User: The target is a bacterial GIY-YIG domain-containing protein.

Target sequence: MPYFVYILECADGSLYVGCTNNPEKRLKQHNDSKQGAHYTKTRRPVELLHRETFETLFDARKREREIKSWRREKKLKLIRSNPYTDSRPENPANCQK

Starting minibinder: NLYRRVRRMYRHLSILFDDMVRDTPLDDLDQDDMNALDRETAEAFALFPGKEARRLYRKFMRKLNRFKRRWYRHMRRKAAQ

Modelled complex:
Amino acid sequence: MPYFVYILECADGSLYVGCTNNPEKRLKQHNDSKQGAHYTKTRRPVELLHRETFETLFDARKREREIKSWRREKKLKLIRSNPYTDSRPENPANCQK
Amino acid sequence: NLYRRVRRMYRHLSILFDDMVRDTPLDDLDQDDMNALDRETAEAFALFPGKEARRLYRKFMRKLNRFKRRWYRHMRRKAAQ
């Protein structure tokens, strides 16, 4: 079962980094549900800017930890290099190389 | 050798798990995450035969199960609100 590391842009322009096995469900939770994260619930709506695919939870968590440690500028460089811009089905090849 | 490799894997998984527990709000986790933690832990240790691998697996599972109980309590409390 694949896992995804993702970057959201919040309404205030801030960036949120997360990890999920179901990005469509999780994005809906961030925008619409009591099940959203505290950070994003207070900064709705949020928009998906970047997503990377991993084979396992632990590999995805390792990447999430790495991206969370970056300054905003580095996160933005990643997003610009591999933007998530449409409603196409999720594709592991969309991960940045 | 396999003995050193399984101990190294245990330490690596423990670091990732402990970081997740410290840094991830309980609200960001769901049942699929709990299931993945169980499955991936079992799959990782299944690569190693022997008593040390079984001992480390049980040790890791005790820590994981304590966390899962904490998560389930949190979700019940949240659902009652």
């Amino acid at each position: 079962m694949p896992y995804f590391v993702y970057i959201l842009e919040c309404a205030d322009g801030s960036l949120y980094v997360g990890c999920t096995n179901n990005p469509e469900k999780r994005l809906k939770q961030h925008n619409d549900s009591k099940q959203g994260a505290h950070y994003t619930k207070t900064r709705r709506p949020v928009e998906l800017l970047h997503r990377e695919t991993f084979e396992t939870l632990f590999d995805a968590r390792k990447r999430e930890r790495e991206i969370k440690s970056w300054r905003r500028e580095k996160k933005l460089k990643l997003i610009r290099s591999n933007p998530y811009t449409d409603s196409r089905p999720e594709n592991p090849a969309n991960c940045q190389k | 050798n396999l003995y050193r490799r399984v101990r190294r894997m245990y330490r690596h998984l423990s670091i990732l798990f402990d970081d997740m527990v410290r840094d991830t709000p309980l609200d960001d986790l769901d049942q699929d995450d709990m299931n993945a933690l169980d499955r991936e832990t079992a799959e990782a240790f299944a690569l190693f035969p022997g008593k040390e691998a079984r001992r480390l697996y049980r040790k890791f599972m005790r820590k994981l199960n304590r966390f899962k109980r904490r998560w389930y309590r949190h979700m019940r409390r949240k659902a009652a609100q």

Model: All the structures and outcomes here are model predictions, with no experimental test behind them.

User: What does Asp28Trp do in the binder's loop?

Model: It ranks worse than the start, which remains the running best. Asp28 forms a salt bridge with target Arg26. Tryptophan gives up that charge, a possible cost, but the design has no reliable pose to show what happens instead.

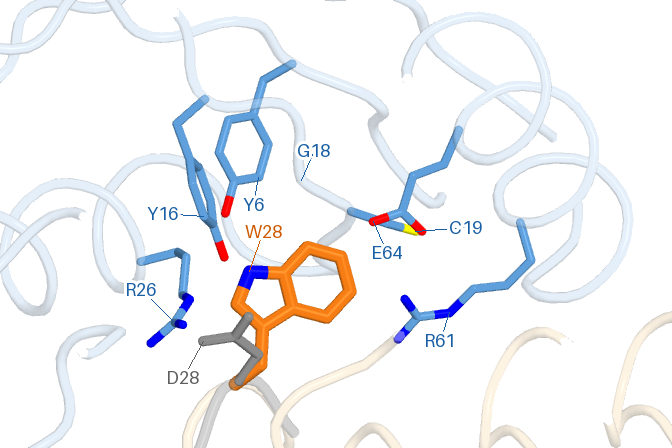
Asp28Trp overlaid on the earlier pose, with the old side chain gray, the new one orange and target residues, including Tyr16, Arg26 and Arg61, blue. These views use one predicted model apiece and draw its polar contacts as dashes; the text goes by what most predictions agree on, which may be fewer bonds.

User: And Ala36Tyr, in helix 2?

Model: Computed binding goes down sharply. Ala36 sits against target Tyr3 and Leu57, and the mutant cannot be placed confidently. There may be too little room for a ring.

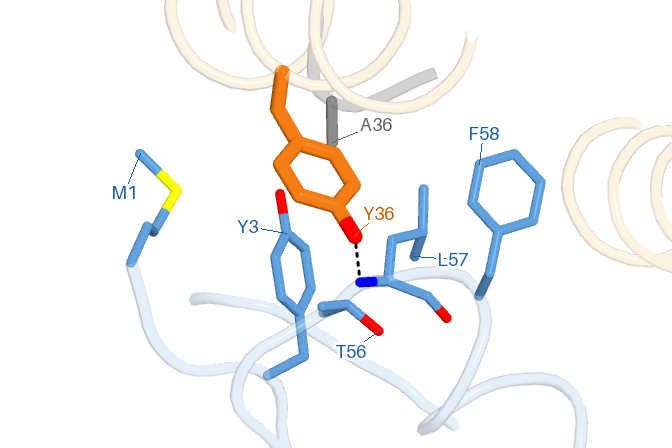
Ala36Tyr beside target Tyr3, Thr56 and Leu57.

User: What about Leu16Phe, in helix 1?

Model: That is a large predicted loss. Leu16 rests on target Phe58 and Lys62, whereas phenylalanine leaves the pose uncertain. Both side chains are hydrophobic, so shape probably matters.

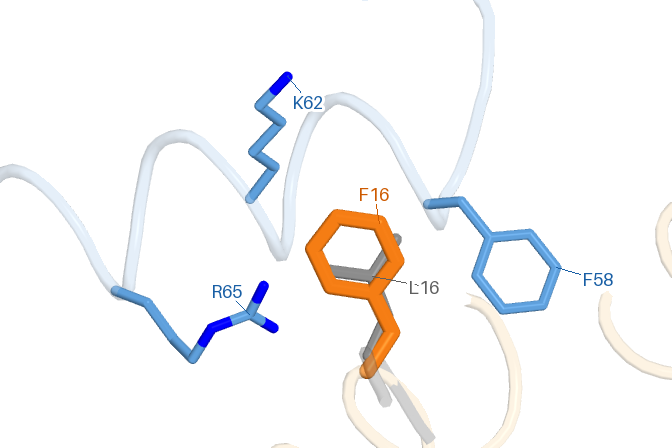
Leu16Phe with target Phe58, Lys62 and Arg65.

User: How does Leu16Tyr compare with the running best?

Model: It ranks far worse, so leucine stays. Again no dependable pose emerges, suggesting that a flat ring, with or without a hydroxyl, suits the surface at target Phe58 and Lys62 poorly.

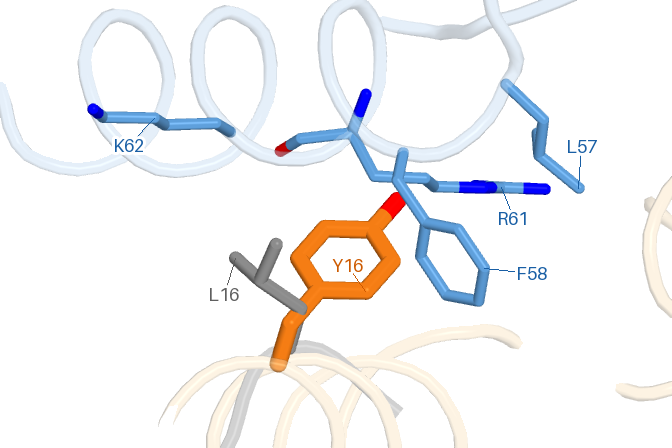
Leu16Tyr overlaid on the earlier pose, near target Phe58, Arg61 and Lys62.

User: What happens with Met20Leu/Asp28Trp?

Model: Predicted affinity rises greatly, making this the running best. In helix 1, Leu20 keeps methionine's contact with target Arg61 and adds Leu57. Trp28 trades the salt bridge for packing against target Arg26, His30, Gly36 and Ala37. It also hydrogen-bonds to the backbone of target Gln35 and, through its own backbone, to Arg26.

Elsewhere, binder Asp30 gains a hydrogen bond to target Asn21 and binder Asp32 meets target Met1, while binder Asp19 loses its packing against target Arg65 but keeps their salt bridge. Since Asp28Trp alone ranks worse, Leu20 may help the large ring settle into place.

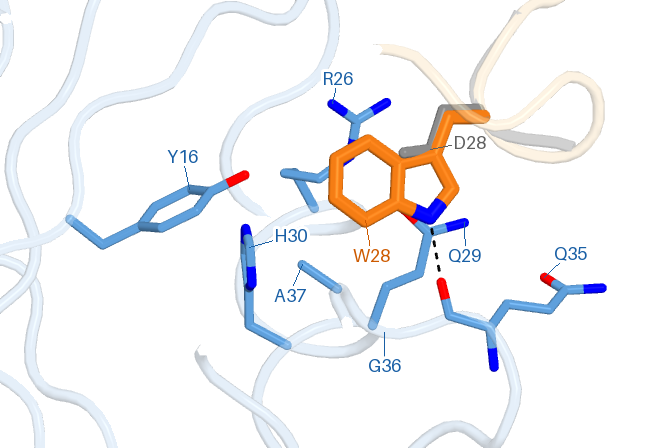
Asp28Trp with the old binder overlaid on the new pose, among target Arg26, His30, Gln35, Gly36 and Ala37.

User: From there, what does Asp19Tyr/Leu37Trp do?

Model: The design ranks far worse and is dropped. It removes the charge that pairs with target Arg65 and enlarges a helix 2 side chain lying against target Leu57 and Phe58. The pose is unreliable, and either mutation could be responsible.

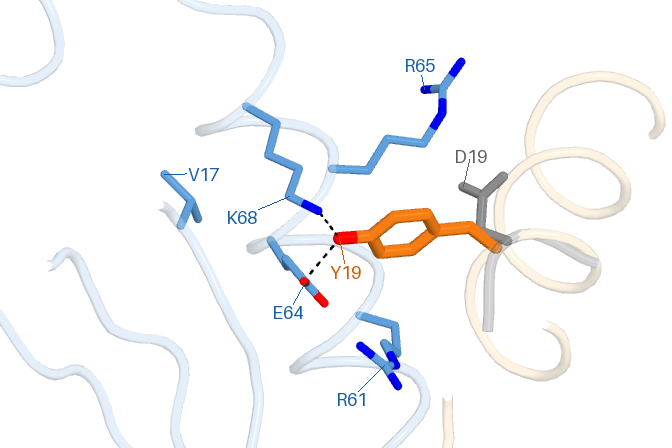
Asp19Tyr near target Arg61, Arg65 and Lys68.

User: And Leu16Gln?

Model: Predicted affinity falls steeply. Leu16 now contacts target Phe58, Arg61 and Lys62, while the polar glutamine yields no convincing pose. Together with the aromatic replacements, this suggests the site wants leucine's shape as well as its hydrophobicity.

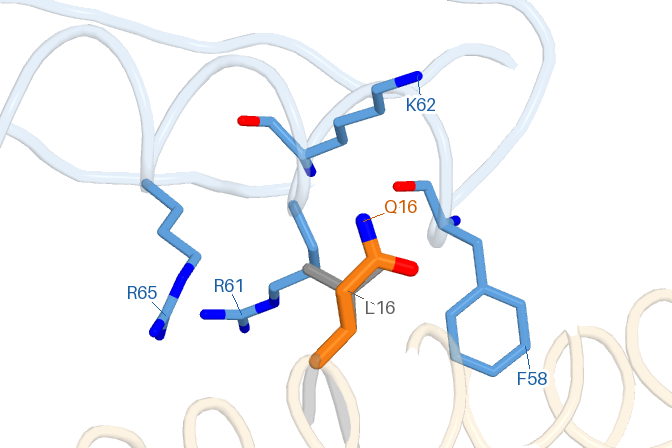
Leu16Gln overlaid on the earlier pose, with target Phe58, Arg61 and Lys62.

User: What about His12Glu, in helix 1?

Model: It ranks better and becomes the running best. Neither residue touches the target consistently, so the contacts do not explain the gain. Added negative charge might complement the target's basic residues facing this helix.

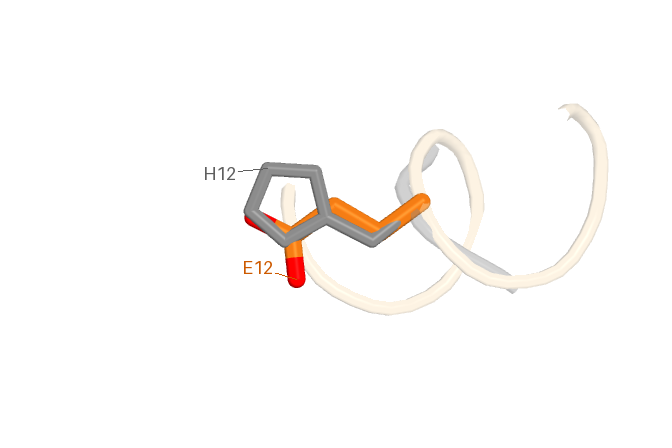
His12Glu, with no target residue close enough to be drawn.

User: How does Leu37Val/Lys78Gly fare?

Model: Computed binding goes down a long way, and the pose becomes uncertain. Valine may fall short of target Leu57 and Phe58, which Leu37 reaches. Binder Lys78 only grazes target Gln35, but glycine there could destabilize helix 3. The two effects cannot be separated.

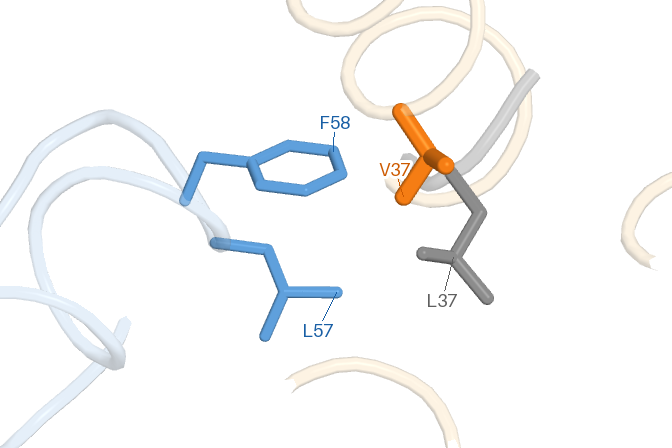
Leu37Val beside target Leu57 and Phe58.

User: What does Asp19Glu/Trp28Asp give?

Model: A large predicted loss. Glu19 keeps the salt bridge to target Arg65 and adds packing there, but Asp28 only brushes target Arg26, leaving the tryptophan's patch uncovered. Binder Ile15 and Asp27 also lose their respective contacts with target Arg65 and Gln35.

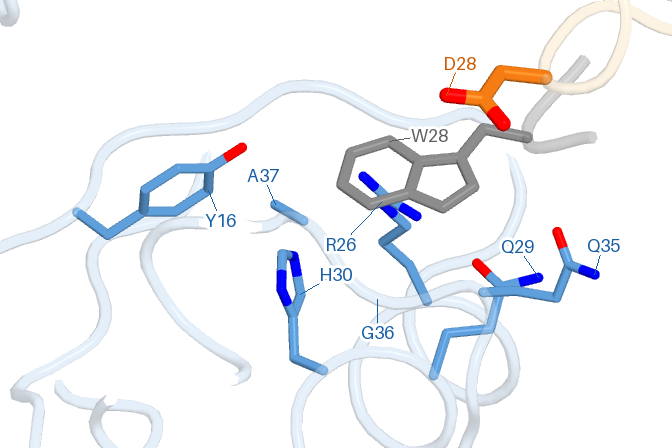
Trp28Asp among target Arg26, His30 and Gln35.

User: And Trp28Asp alone?

Model: It ranks far worse, so Trp28 stays. Aspartate restores the original salt bridge with target Arg26, but the tryptophan's packing and hydrogen bonds disappear, along with those same contacts of binder Ile15 and Asp27. This isolates position 28: in this background, covering the patch appears to be worth much more than pairing charges.

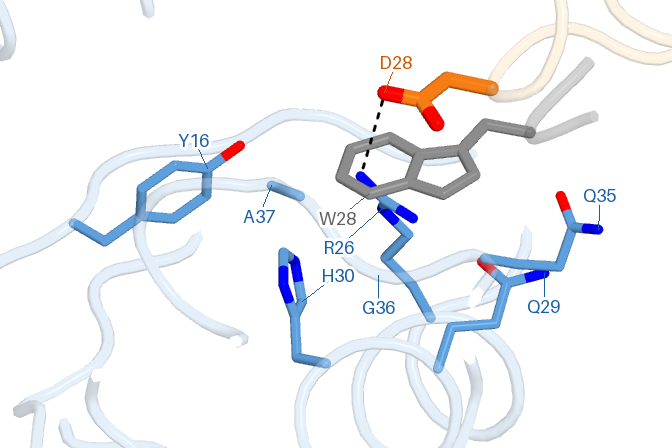
Trp28Asp with target Arg26, His30, Gly36 and Ala37.

User: What about Asp19Tyr/Asp33Tyr?

Model: Predicted affinity falls sharply. Tyr19 replaces the salt bridge with packing against target Arg65 and Lys68 and a hydrogen bond to the latter. In helix 2, Tyr33 exchanges hydrogen bonds to target Tyr3 and Asn21 for one to Arg61 and contact with Leu57. Binder Leu20 also loses target Leu57, and binder Ala36 loses target Tyr3. The new contacts apparently cannot make up for the old.

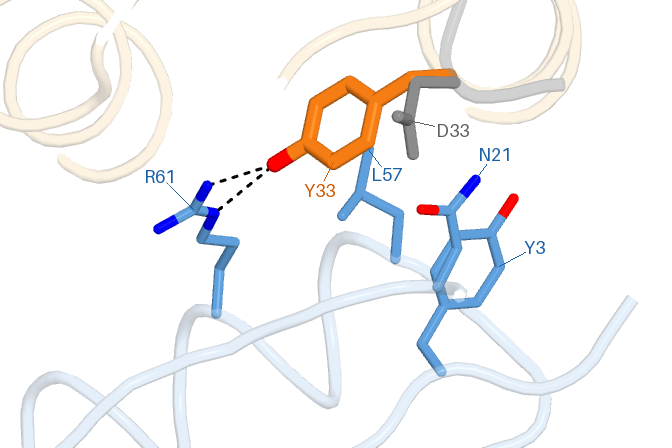
Asp33Tyr with target Tyr3, Asn21, Leu57 and Arg61.

User: What does Met34Ile/Thr41Ser do in helix 2?

Model: Computed binding is about unchanged, and neither mutation is kept. Position 34 has no lasting target contact with either residue, and position 41 only skims target Phe58 in both designs, which may explain the tolerance.

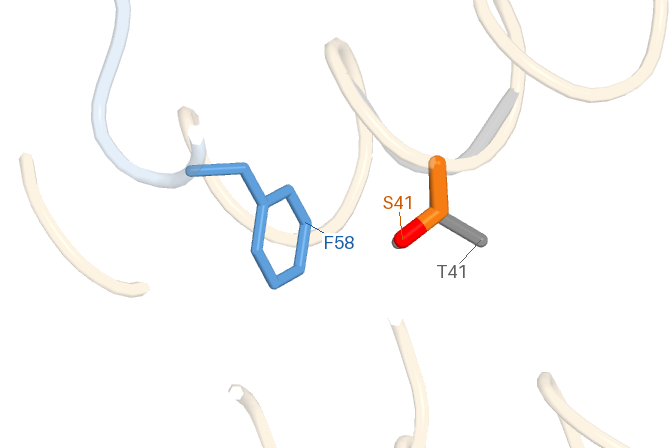
Thr41Ser beside target Phe58.

User: And Trp28Tyr/Glu40Trp?

Model: This ranks far worse, with no trustworthy pose. Glu40, in helix 2, lies against target Thr56, Leu57 and Phe58 and hydrogen-bonds to the backbone of the last two. Tryptophan cannot accept hydrogen bonds as a carboxylate does, and Tyr28 offers a smaller ring than Trp28. Either change could contribute.

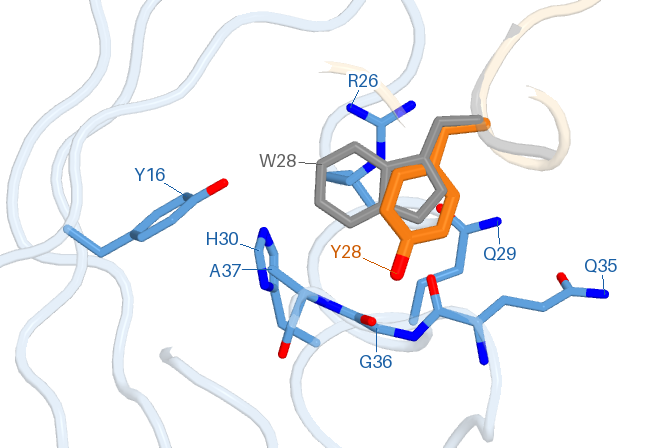
Trp28Tyr overlaid on the earlier pose, near target Arg26, His30 and Gln35.

User: How about Pro25Asp/Trp28Asp, both in the loop?

Model: Computed binding goes down substantially. Position 25 makes no persistent target contact before or after, while Asp28 again swaps the tryptophan's interactions for a salt bridge with target Arg26. Trp28Asp alone brings a large loss, and Asp25 does not rescue it.

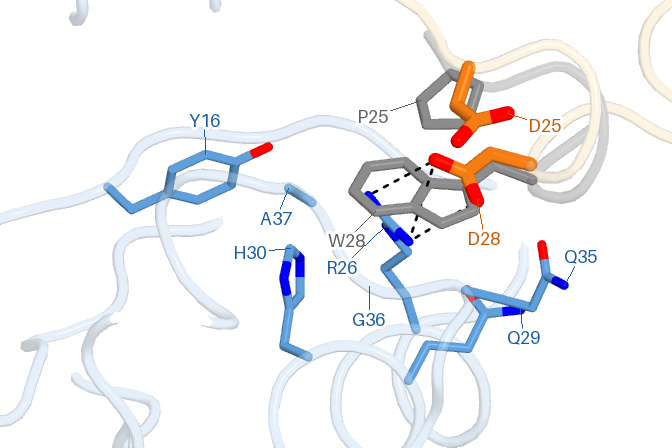
Pro25Asp/Trp28Asp with target Arg26, His30 and Gln35.

User: What happens with Ile15Arg/Leu20Met, in helix 1?

Model: Predicted affinity holds roughly level, so the running best stands. Arg15 touches target Arg65 as isoleucine does, but brings like charges together. Met20 keeps target Arg61 and loses Leu57. Meanwhile, binder Glu12 gains packing and a salt bridge with target Lys62, and binder Asp23 pairs with target Lys68. Gains and losses may cancel, and Leu20 is evidently not essential in this combination.

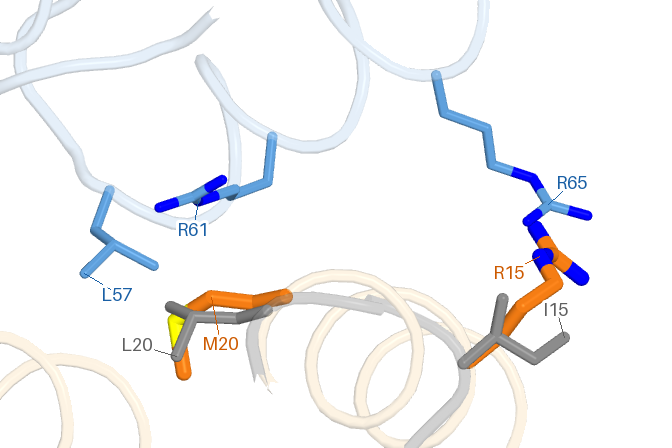
Ile15Arg/Leu20Met with target Leu57, Arg61 and Arg65.

User: And Asp19Gln/Asp30Tyr?

Model: The predicted loss is large. Gln19 lacks the charge for the salt bridge with target Arg65, and Tyr30 replaces the loop aspartate that hydrogen-bonds to target Asn21. The mutant cannot be positioned reliably, and neither mutation can be singled out.

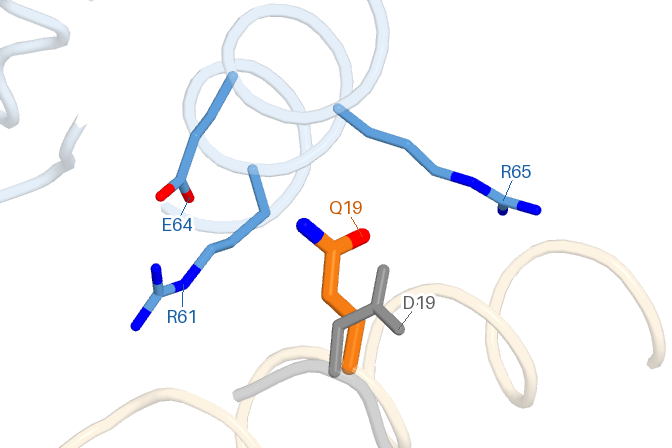
Asp19Gln near target Arg61, Glu64 and Arg65.

User: Which design is best overall?

Model: The one carrying His12Glu/Met20Leu/Asp28Trp. It ranks far better than the start, and its interface is predicted with confidence.

Its sequence: NLYRRVRRMYRELSILFDDLVRDTPLDWLDQDDMNALDRETAEAFALFPGKEARRLYRKFMRKLNRFKRRWYRHMRRKAAQ

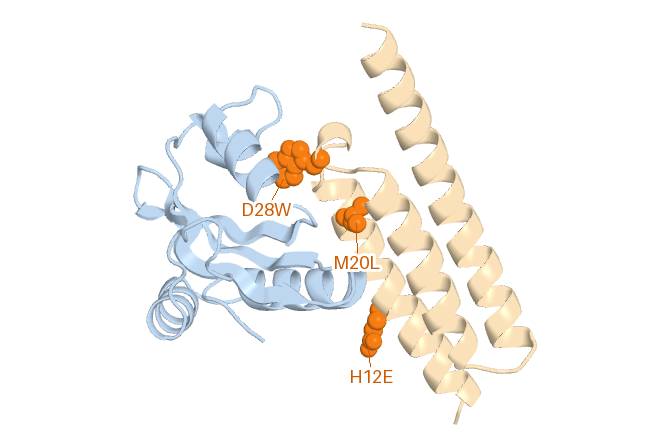
The whole final complex, with the target pale blue, the binder pale orange and the side chains from His12Glu/Met20Leu/Asp28Trp as orange spheres.

User: What does this target want from a binder?

Model: The predictions favor tryptophan at binder position 28, spread across target Arg26, His30 and Gln35 through Ala37. Its benefit depends on context, appearing together with Leu20 but not when it is added alone to the start.

They also favor aliphatic side chains along target Leu57, Phe58, Arg61 and Lys62: leucine at binder positions 16, 20 and 37, with a small alanine at 36. Around these, the preferred design keeps its acidic residues. Asp19 pairs with target Arg65, Asp30 hydrogen-bonds to target Asn21, Asp33 to target Tyr3 and Asn21, and Glu40 to the target backbone at Leu57 and Phe58. Support for these acids, and for Leu20 and Leu37, comes only from contacts and combined mutations. Binder Glu12 is favored despite lacking a steady contact.

The predictions argue against aromatic rings or glutamine at binder position 16, tyrosine at 36, and a return to aspartate at 28 once tryptophan is seated. More tentatively, they discourage resizing Leu37 or trading the acids at 19, 30, 33 and 40 for bulky aromatics.